How does a small protein grip a helical surface where greasy side chains lie among charged ones, many of them acidic? It must cover the hydrocarbon while giving nearby charges either water or a partner. That is the problem posed by this site on a DUF507 domain-containing protein from Candidatus Kerfeldbacteria.

Target sequence: MNGEYESRPDFLKNPGNRLAREIELIMTDVEKSDVPEILHAVTSEIPRVLDEALLSGALTDEQKSEMLRRISDIRQDAGRLPESDEKQMVMGAFRGIQARLGE

The starting design is a 94-residue minibinder that lays its first helix along the site: SAERRLYMRIRVELFRLDLWIFEQALNFLFRRIRRARTEEERERYRRKLIRLAERADRMMNEALAGSRSEEERRAKEELVREFRRFLERLREEV

This is the structural model for those sequences.
């Protein structure tokens, strides 16, 4: 608690900190829905480790193609989910990951 | 229900993908360590490898803790066991 309240007035005045707080609240709300782990994985965890791998040059073209195939399979399963705003967020996040790989 | 099982399958498959990406990045760093020409270069890659392995460990613990059912936890535990075998082999070679 102390660290978060240490600069409470500054936190509220700083646009970057307000944005970070808003993202945290969205992620908390997602965790309460039917797809919390899915949305977190496709919007945060996978992009983060993927960007690190891409920046380091760790992925060959063959590995990028394999990842695209795996993402496509998961995306097909995700497409079978009941229609919802959360589903659309997940589908959008998959497209974002695929775009990163197509570069 | 069929819907809940679909959600679980997607969560487990995303976890598998996450681990696969970590594995590729760790293999890459390991190869850089083996090919390093100076101790400074080797240590730089070793530090990156250790940090990345620690991130993978935290991610695995969070994924297990977030499991919604015993079936989901067991599926994830199987993947964790496979990944930890990979880490043990990597540690022995570094």
């Amino acid at each position: 608690m102390n660290g978060e309240y240490e600069s409470r007035p500054d936190f509220l005045k700083n646009p970057g900190n307000r944005l970070a707080r808003e993202i945290e609240l969205i992620m908390t709300d997602v965790e309460k829905s039917d797809v919390p782990e899915i949305l977190h994985a496709v919007t945060s965890e996978i992009p983060r480790v993927l960007d690190e791998a891409l920046l380091s040059g760790a992925l060959t073209d063959e590995q990028k193609s394999e990842m695209l195939r795996r993402i496509s399979d998961i995306r097909q399963d995700a497409g079978r989910l009941p229609e919802s705003d959360e589903k659309q967020m997940v589908m959008g996040a998959f497209r974002g990951i695929q775009a990163r790989l197509g570069e | 229900s069929a819907e809940r099982r679909l959600y679980m399958r997607i969560r487990v498959e995303l976890f598998r993908l996450d681990l696969w990406i970590f594995e590729q990045a760790l293999n890459f760093l390991f190869r850089r360590i083996r090919r390093a020409r100076t101790e400074e270069e080797r240590e730089r890659y070793r530090r990156k490898l250790i940090r990345l392995a620690e991130r993978a460990d935290r991610m695995m613990n969070e994924a297990l803790a977030g499991s919604r059912s015993e079936e989901e936890r067991r599926a994830k535990e199987e993947l964790v066991r496979e990944f930890r075998r990979f880490l043990e082999r990597l540690r022995e070679e570094v």

Every structure and outcome here is a computational prediction, and none comes from an assay. Each candidate makes a few swaps in the binder and is compared with the reference, the best design so far.

What happens with Asp18Met, Phe22Tyr and Phe28His?

Prediction: The set is advantageous and becomes the reference. Binder Asp18 sat against the target's Glu45 and Ile46, acid beside acid; methionine keeps both neighbours without the repulsion. Tyr22 retains the contact with target Val49, while His28 adds a hydrogen bond to the target backbone at Ser56. Charge relief and the new bond may both contribute.

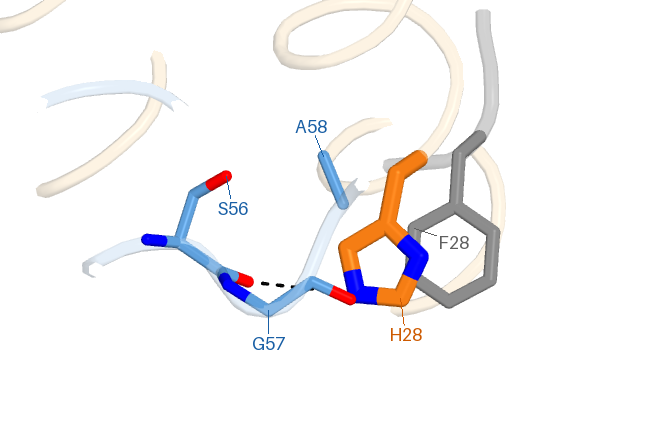
Phe28His beside target Ser56, Gly57 and Ala58, with the old side chain gray, the new one orange and target residues blue. Here and below, any dashes link polar atoms that lie close in one sampled model; the text follows the consensus of the predictions, so the two can differ.

How do Leu14Phe, Arg44Asn and Lys48Gln fare?

Prediction: They are severely damaging. Binder Leu14 nestles among the target's Ile38, Val42, Ile74 and Phe94. Phenylalanine trades Ile38 for Ile46, and the binder repositions. The other swaps, on the second helix, make no lasting target contact, so an awkwardly large ring is the likeliest cause.

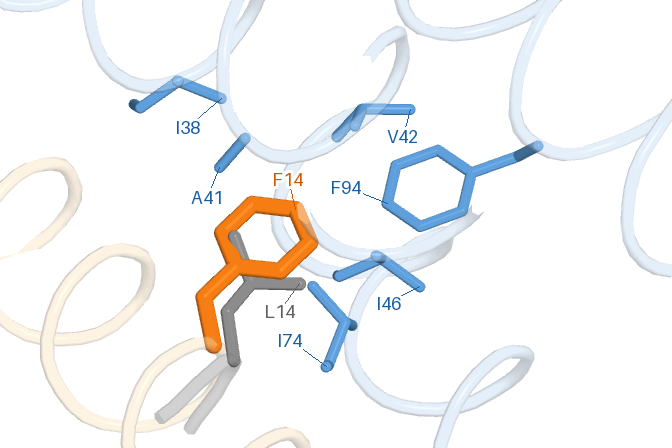
Leu14Phe among target Ile38, Val42, Ile46, Ile74 and Phe94.

What about Ile10Val, Glu13Met and Gln24Arg?

Prediction: This candidate comes out far behind, with no reliable bound arrangement. In the reference, binder Ile10 touches the target's Ile38, Asp77, Ala78 and Leu81, Glu13 lies against Ile74, and Gln24 hydrogen-bonds to Gln63. Valine might leave a gap and arginine might spoil that bond, but neither idea can be checked.

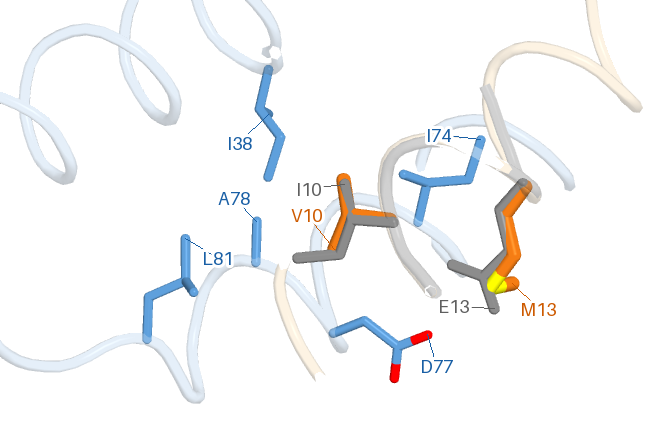
Ile10Val and Glu13Met laid onto the earlier pose, near target Ile38, Ile74, Asp77 and Leu81.

Where do Ile21Leu and Gln24Glu lead?

Prediction: Binding is expected to diminish sharply. Binder Leu21 keeps the target's Val49 and Met67 and adds Leu50, while Glu24 still hydrogen-bonds to Gln63. These contacts don't explain the drop, although placing a charge against the target's oily Leu59 could be costly.

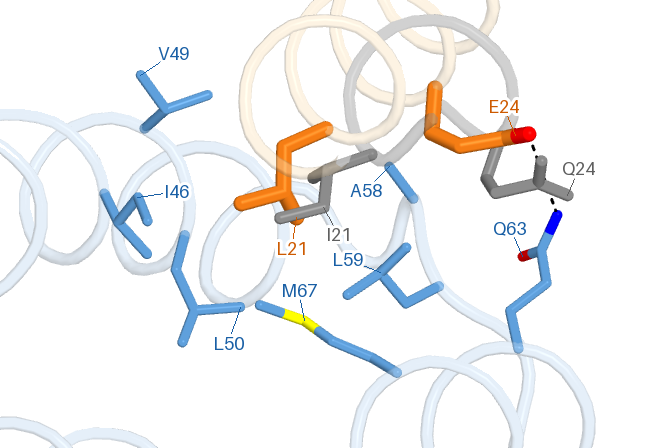
Ile21Leu and Gln24Glu near target Val49, Leu50, Leu59, Gln63 and Met67.

What follows from Tyr7Ile, Arg55Lys and Arg68Ile?

Prediction: The swaps are tolerated, leaving the reference in place. Binder Ile7 only grazes the target's Ile38 and Leu81, where tyrosine rested. Lys55 preserves a salt bridge with target Glu52, and the loop's Ile68 gives up one with Glu37. The weakened contacts appear dispensable.

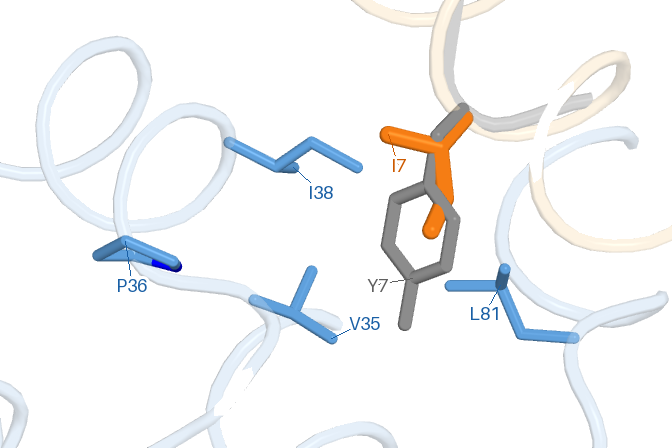
Tyr7Ile beside target Ile38 and Leu81.

How does the pair Glu13Lys and Asp57Glu do?

Prediction: It comes out ahead and is carried forward. Binder Glu13 put a negative charge near the target's Asp77. Lysine forms salt bridges with Asp73 and Asp77 while still lying against Ile74. Binder position 57 has no regular target contact, so turning repulsion into attraction probably accounts for the gain.

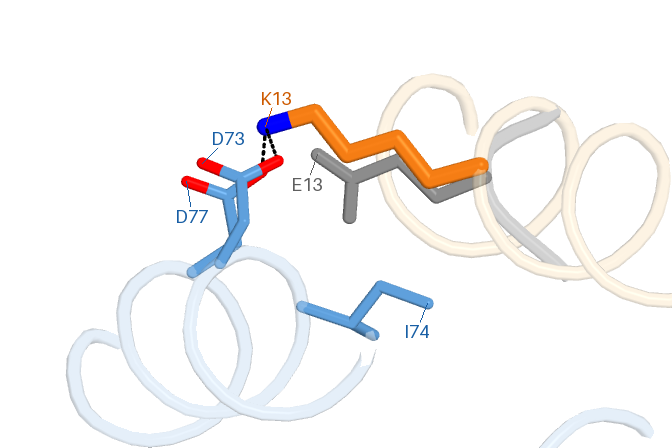
Glu13Lys by target Asp73, Ile74 and Asp77, with the old binder laid onto the new pose.

What do Arg11Ala, Leu17Ile and Arg55Lys do?

Prediction: Together they are very harmful. Binder Ala11 loses arginine's salt bridge to target Asp34. Ile17 adds the target's Met67 and Ile71 to Arg70 and Ile74, but the binder moves, and its Tyr7 and Ile10 leave target Ile38. Lys55, tolerated earlier, merely brushes target Glu45, so suspicion falls on the lost bridge or isoleucine's different branching.

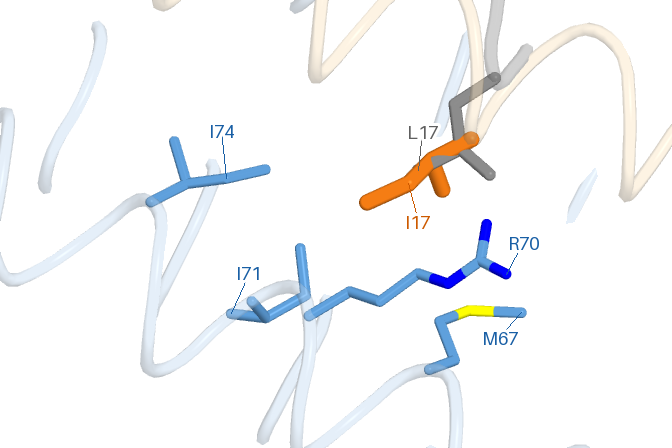
Leu17Ile by target Met67, Arg70, Ile71 and Ile74, with the old binder laid onto the new pose.

And Leu14Tyr with Ile21Leu?

Prediction: The pair is damaging. The binder docks differently: Tyr14 leaves leucine's pocket for the target's Val30, Ala41 and Ile46, and Leu21 exchanges target Val49 and Met67 for Ile23. Binder His28 loses its backbone hydrogen bond. A bulky ring with a hydroxyl may not suit the oily pocket, though Leu21 could share the blame.

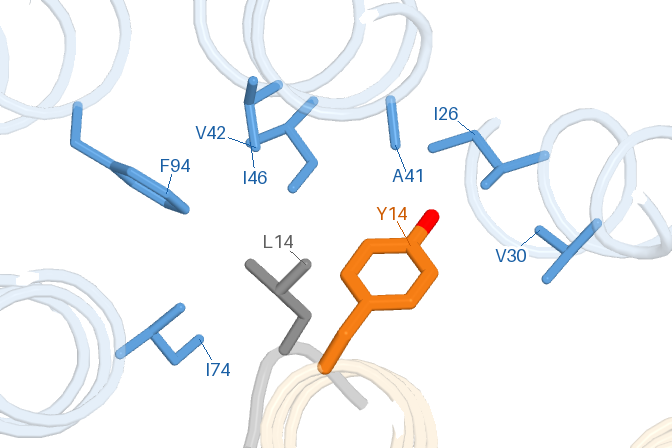
Leu14Tyr with target Val30, Ala41, Val42, Ile46, Ile74 and Phe94.

What comes of Tyr7Trp and Lys48Trp?

Prediction: They are harmless, with no gain to carry forward. Binder Trp7 keeps the target's Leu81 but trades Asp34, Val35 and Ile38 for Glu86 and Val90, while position 48 remains out of steady contact. The binder settles differently and loses His28's hydrogen bond, so gains and losses may cancel.

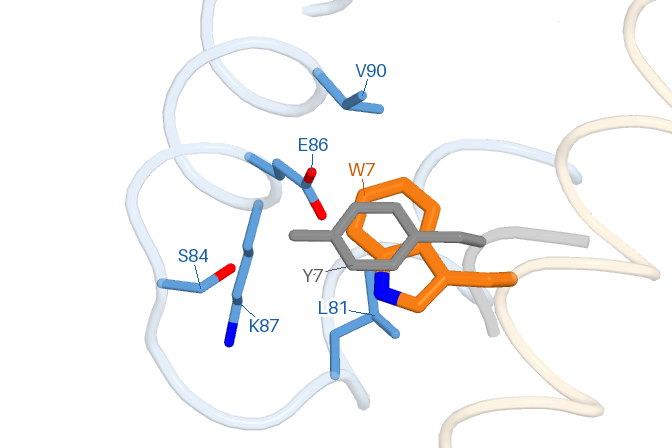
Tyr7Trp near target Leu81, Glu86 and Val90, with the old binder laid onto the new pose.

How do Arg4Lys and Ala25Leu compare?

Prediction: They are expected to boost binding greatly, giving a new reference. Binder Ala25 hardly reached the target's Ala53; leucine rests against both Ala53 and Glu52. Farther along the helix, binder Leu14 gains target Ile46. Position 4 has no lasting contact either way, so filling the space at 25 is the likely benefit.

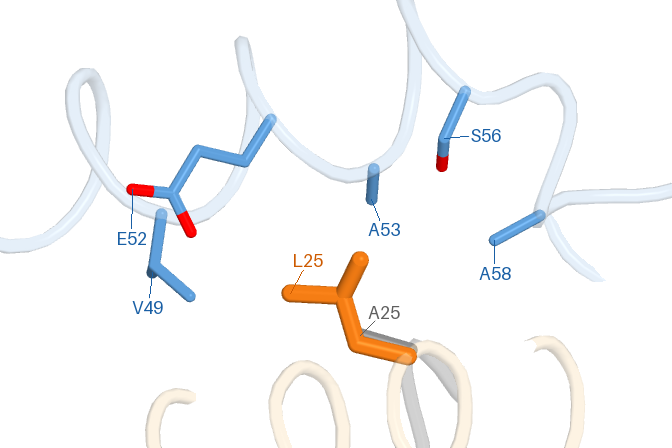
Ala25Leu facing target Glu52 and Ala53.

What is the effect of Glu3Ala and Trp20Tyr?

Prediction: Little changes, and the reference stays. Binder Ala3 lets go of target Pro82. Tyr20 keeps the target's Glu66, Met67 and Arg70 but loses tryptophan's reach to Leu59 and Gln63, suggesting that this extra coverage is optional.

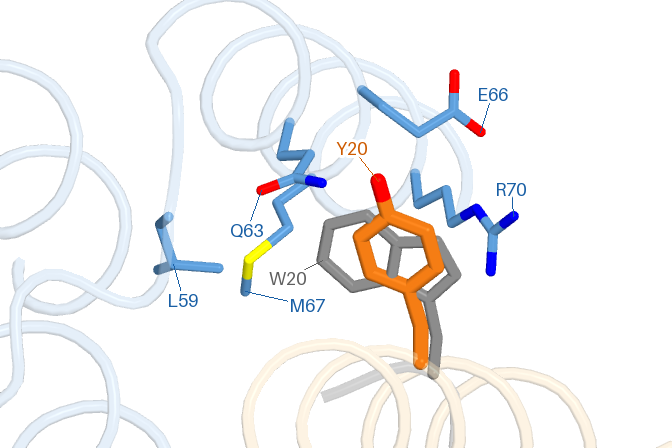
Trp20Tyr near target Leu59, Gln63, Glu66, Met67 and Arg70.

What about Leu25Met and His28Tyr?

Prediction: Both are tolerated, without displacing the reference. Binder Met25 covers the target's Glu52 and Ala53 as leucine did, and Tyr28 preserves the hydrogen bond to the backbone of target Ser56. Each seems able to do its predecessor's job.

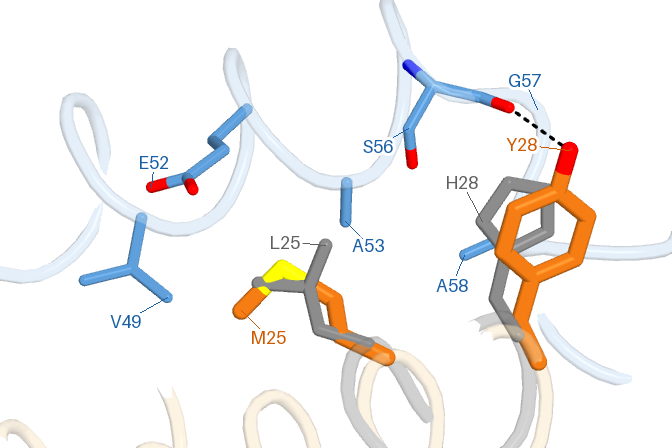
Leu25Met and His28Tyr along target Glu52, Ala53, Ser56 and Ala58.

How do Leu25Lys and His28Ser fare?

Prediction: This candidate comes out behind. Binder Lys25 keeps leucine's neighbours and adds a salt bridge to target Glu52. Ser28 touches target Ala58 but loses the bond to Ser56, which binder Arg32 picks up. The new polar links apparently cannot repay the loss of a greasy side chain, a ring, or both.

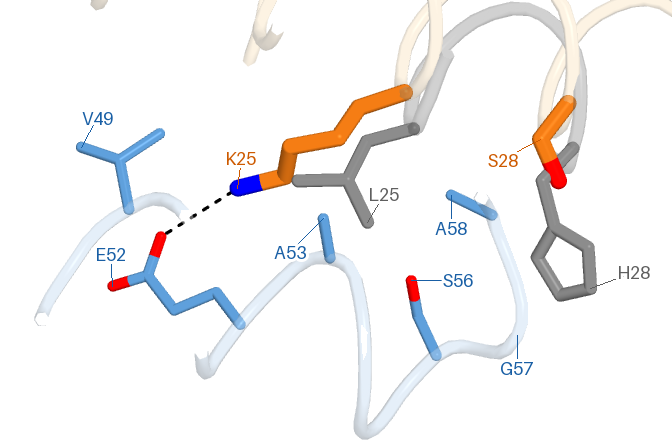
Leu25Lys and His28Ser along target Glu52, Ala53, Ser56 and Ala58.

What happens with Arg11His and Lys13Met?

Prediction: The swaps are harmful. Binder His11 replaces a salt bridge to target Asp34 with a hydrogen bond. Met13 still touches target Ile74 but cannot pair with Asp73 or Asp77. Removing positive charge from these acidic patches plausibly explains the decline.

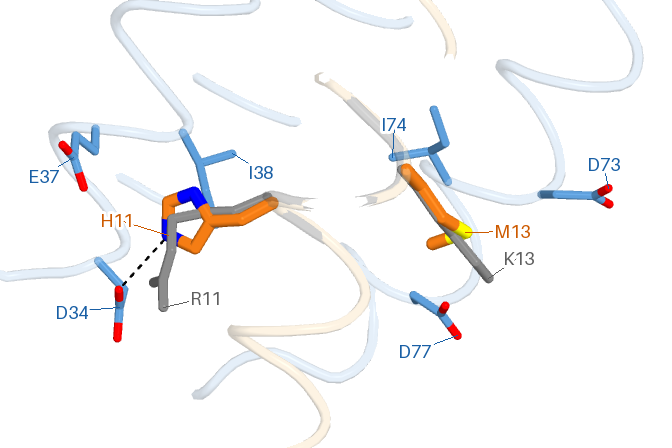
Arg11His and Lys13Met near target Asp34, Asp73, Ile74 and Asp77.

Where do Tyr7Phe and Trp20Ser lead?

Prediction: They are harmless, and the reference holds. Binder Phe7 keeps the target's Asp34, Val35, Ile38 and Leu81 without the hydroxyl. Ser20 only skims target Met67 and Arg70, so tryptophan's broad footprint seems to contribute surprisingly little.

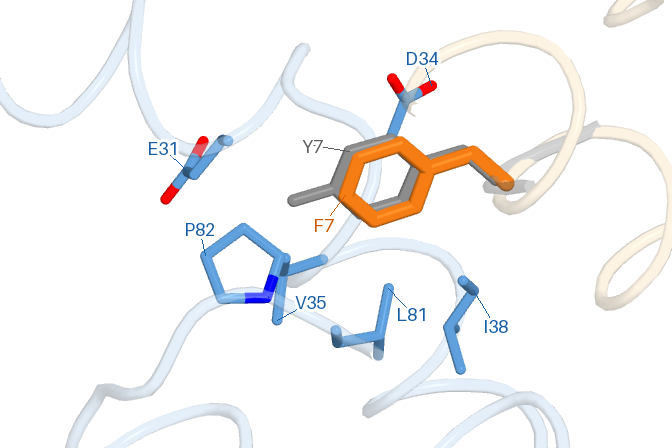
Tyr7Phe beside target Asp34, Val35, Ile38 and Leu81.

What follows from Leu6Ser, Leu14Phe and Tyr22Arg?

Prediction: The combination is heavily damaging. Binder Ser6 gives up the target's Asp77 and Arg80 and scarcely reaches Leu81. Phe14 keeps leucine's partners and Arg22 stays on target Val49, yet binder Leu17, Trp20 and Leu25 all shed contacts. The ring may prop the helix away, and the shrunken position 6 may add to the cost.

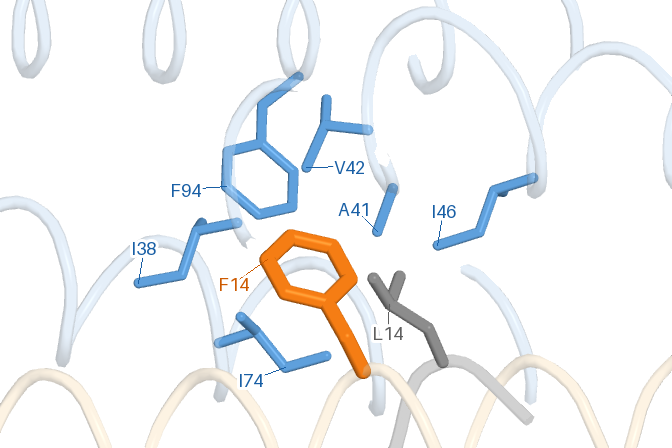
Leu14Phe surrounded by target Ile38, Val42, Ile46, Ile74 and Phe94.

What do Tyr22Arg and Arg68Tyr do?

Prediction: They are tolerated, and the reference is unchanged. Binder Arg22 maintains contact with target Val49, which points to the other swaps in the previous candidate's fall. Tyr68 replaces salt bridges to the target's Asp34 and Glu37 with close contact and a hydrogen bond to Glu37.

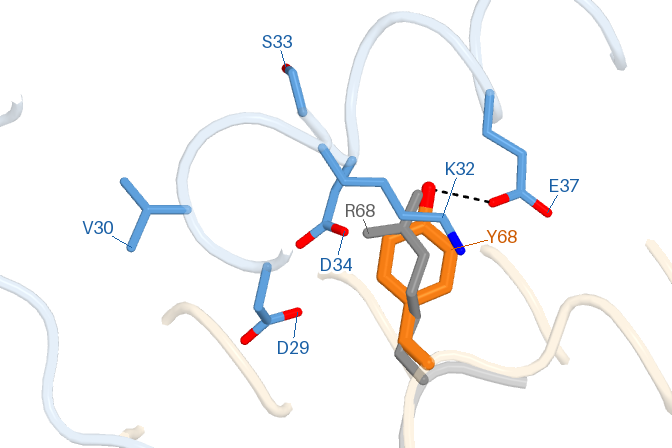
Arg68Tyr beside target Asp34 and Glu37.

And Arg9Glu with Leu14Ala?

Prediction: Binding is expected to diminish. Binder Glu9 turns a salt bridge with target Asp77 into repulsion, while Ala14 leaves the pocket largely empty, only brushing the target's Ile46 and Ile74. Either could be responsible.

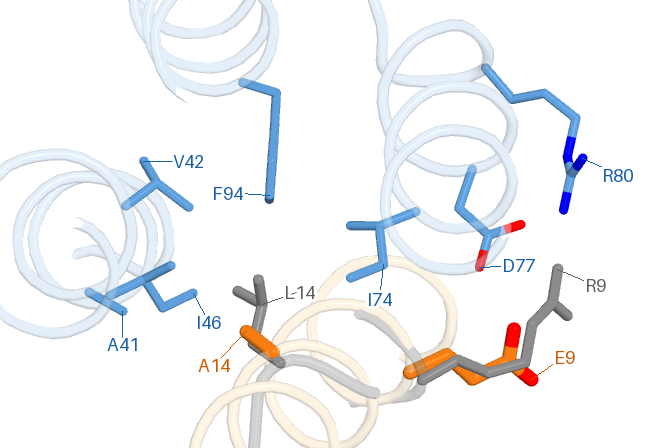
Leu14Ala and Arg9Glu near target Ile46, Ile74, Asp77 and Phe94.

The best design overall carries Arg4Lys, Glu13Lys, Asp18Met, Phe22Tyr, Ala25Leu, Phe28His and Asp57Glu. It comes out far ahead of the start in the prediction, with a confidently modelled interface.

Final sequence: SAEKRLYMRIRVKLFRLMLWIYEQLLNHLFRRIRRARTEEERERYRRKLIRLAERAERMMNEALAGSRSEEERRAKEELVREFRRFLERLREEV

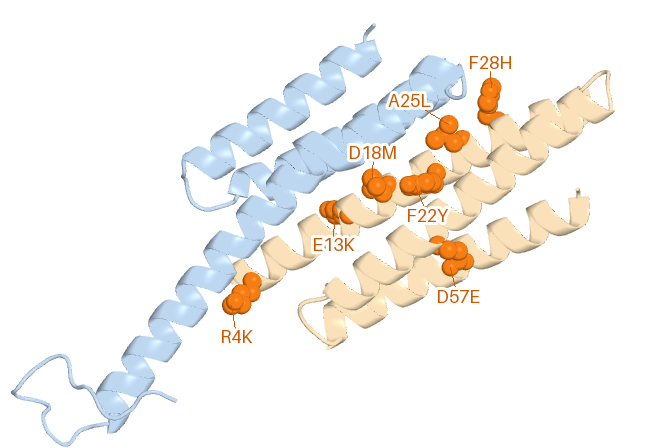
The final complex, with the target pale blue, the binder pale orange and side chains that differ from the start as orange spheres.

What does this target want? The predictions favor a helix with a closely fitted hydrophobic stripe. At its centre is binder Leu14, among the target's Ile38, Val42, Ile46, Ile74 and Phe94, supported by binder Leu6, Ile10, Leu17 and Ile21. Uncharged Met18 suits the spot beside target Glu45, and leucine or methionine at binder position 25 covers target Ala53.

Along the edges, they favor positive side chains at binder positions 9, 11 and 13, facing the target's Asp34, Asp73 and Asp77. Binder Gln24 supplies a neutral partner for target Gln63, and a hydrogen-bonding ring at 28 meets the backbone of target Ser56. Binder positions 3, 7, 20, 22, 55 and 68 look forgiving.

The predictions argue against rings or alanine at binder position 14, acids facing acids, and even modest reshaping at 10, 17 or 21. Because the swaps always came in groups, each of these preferences remains an inference.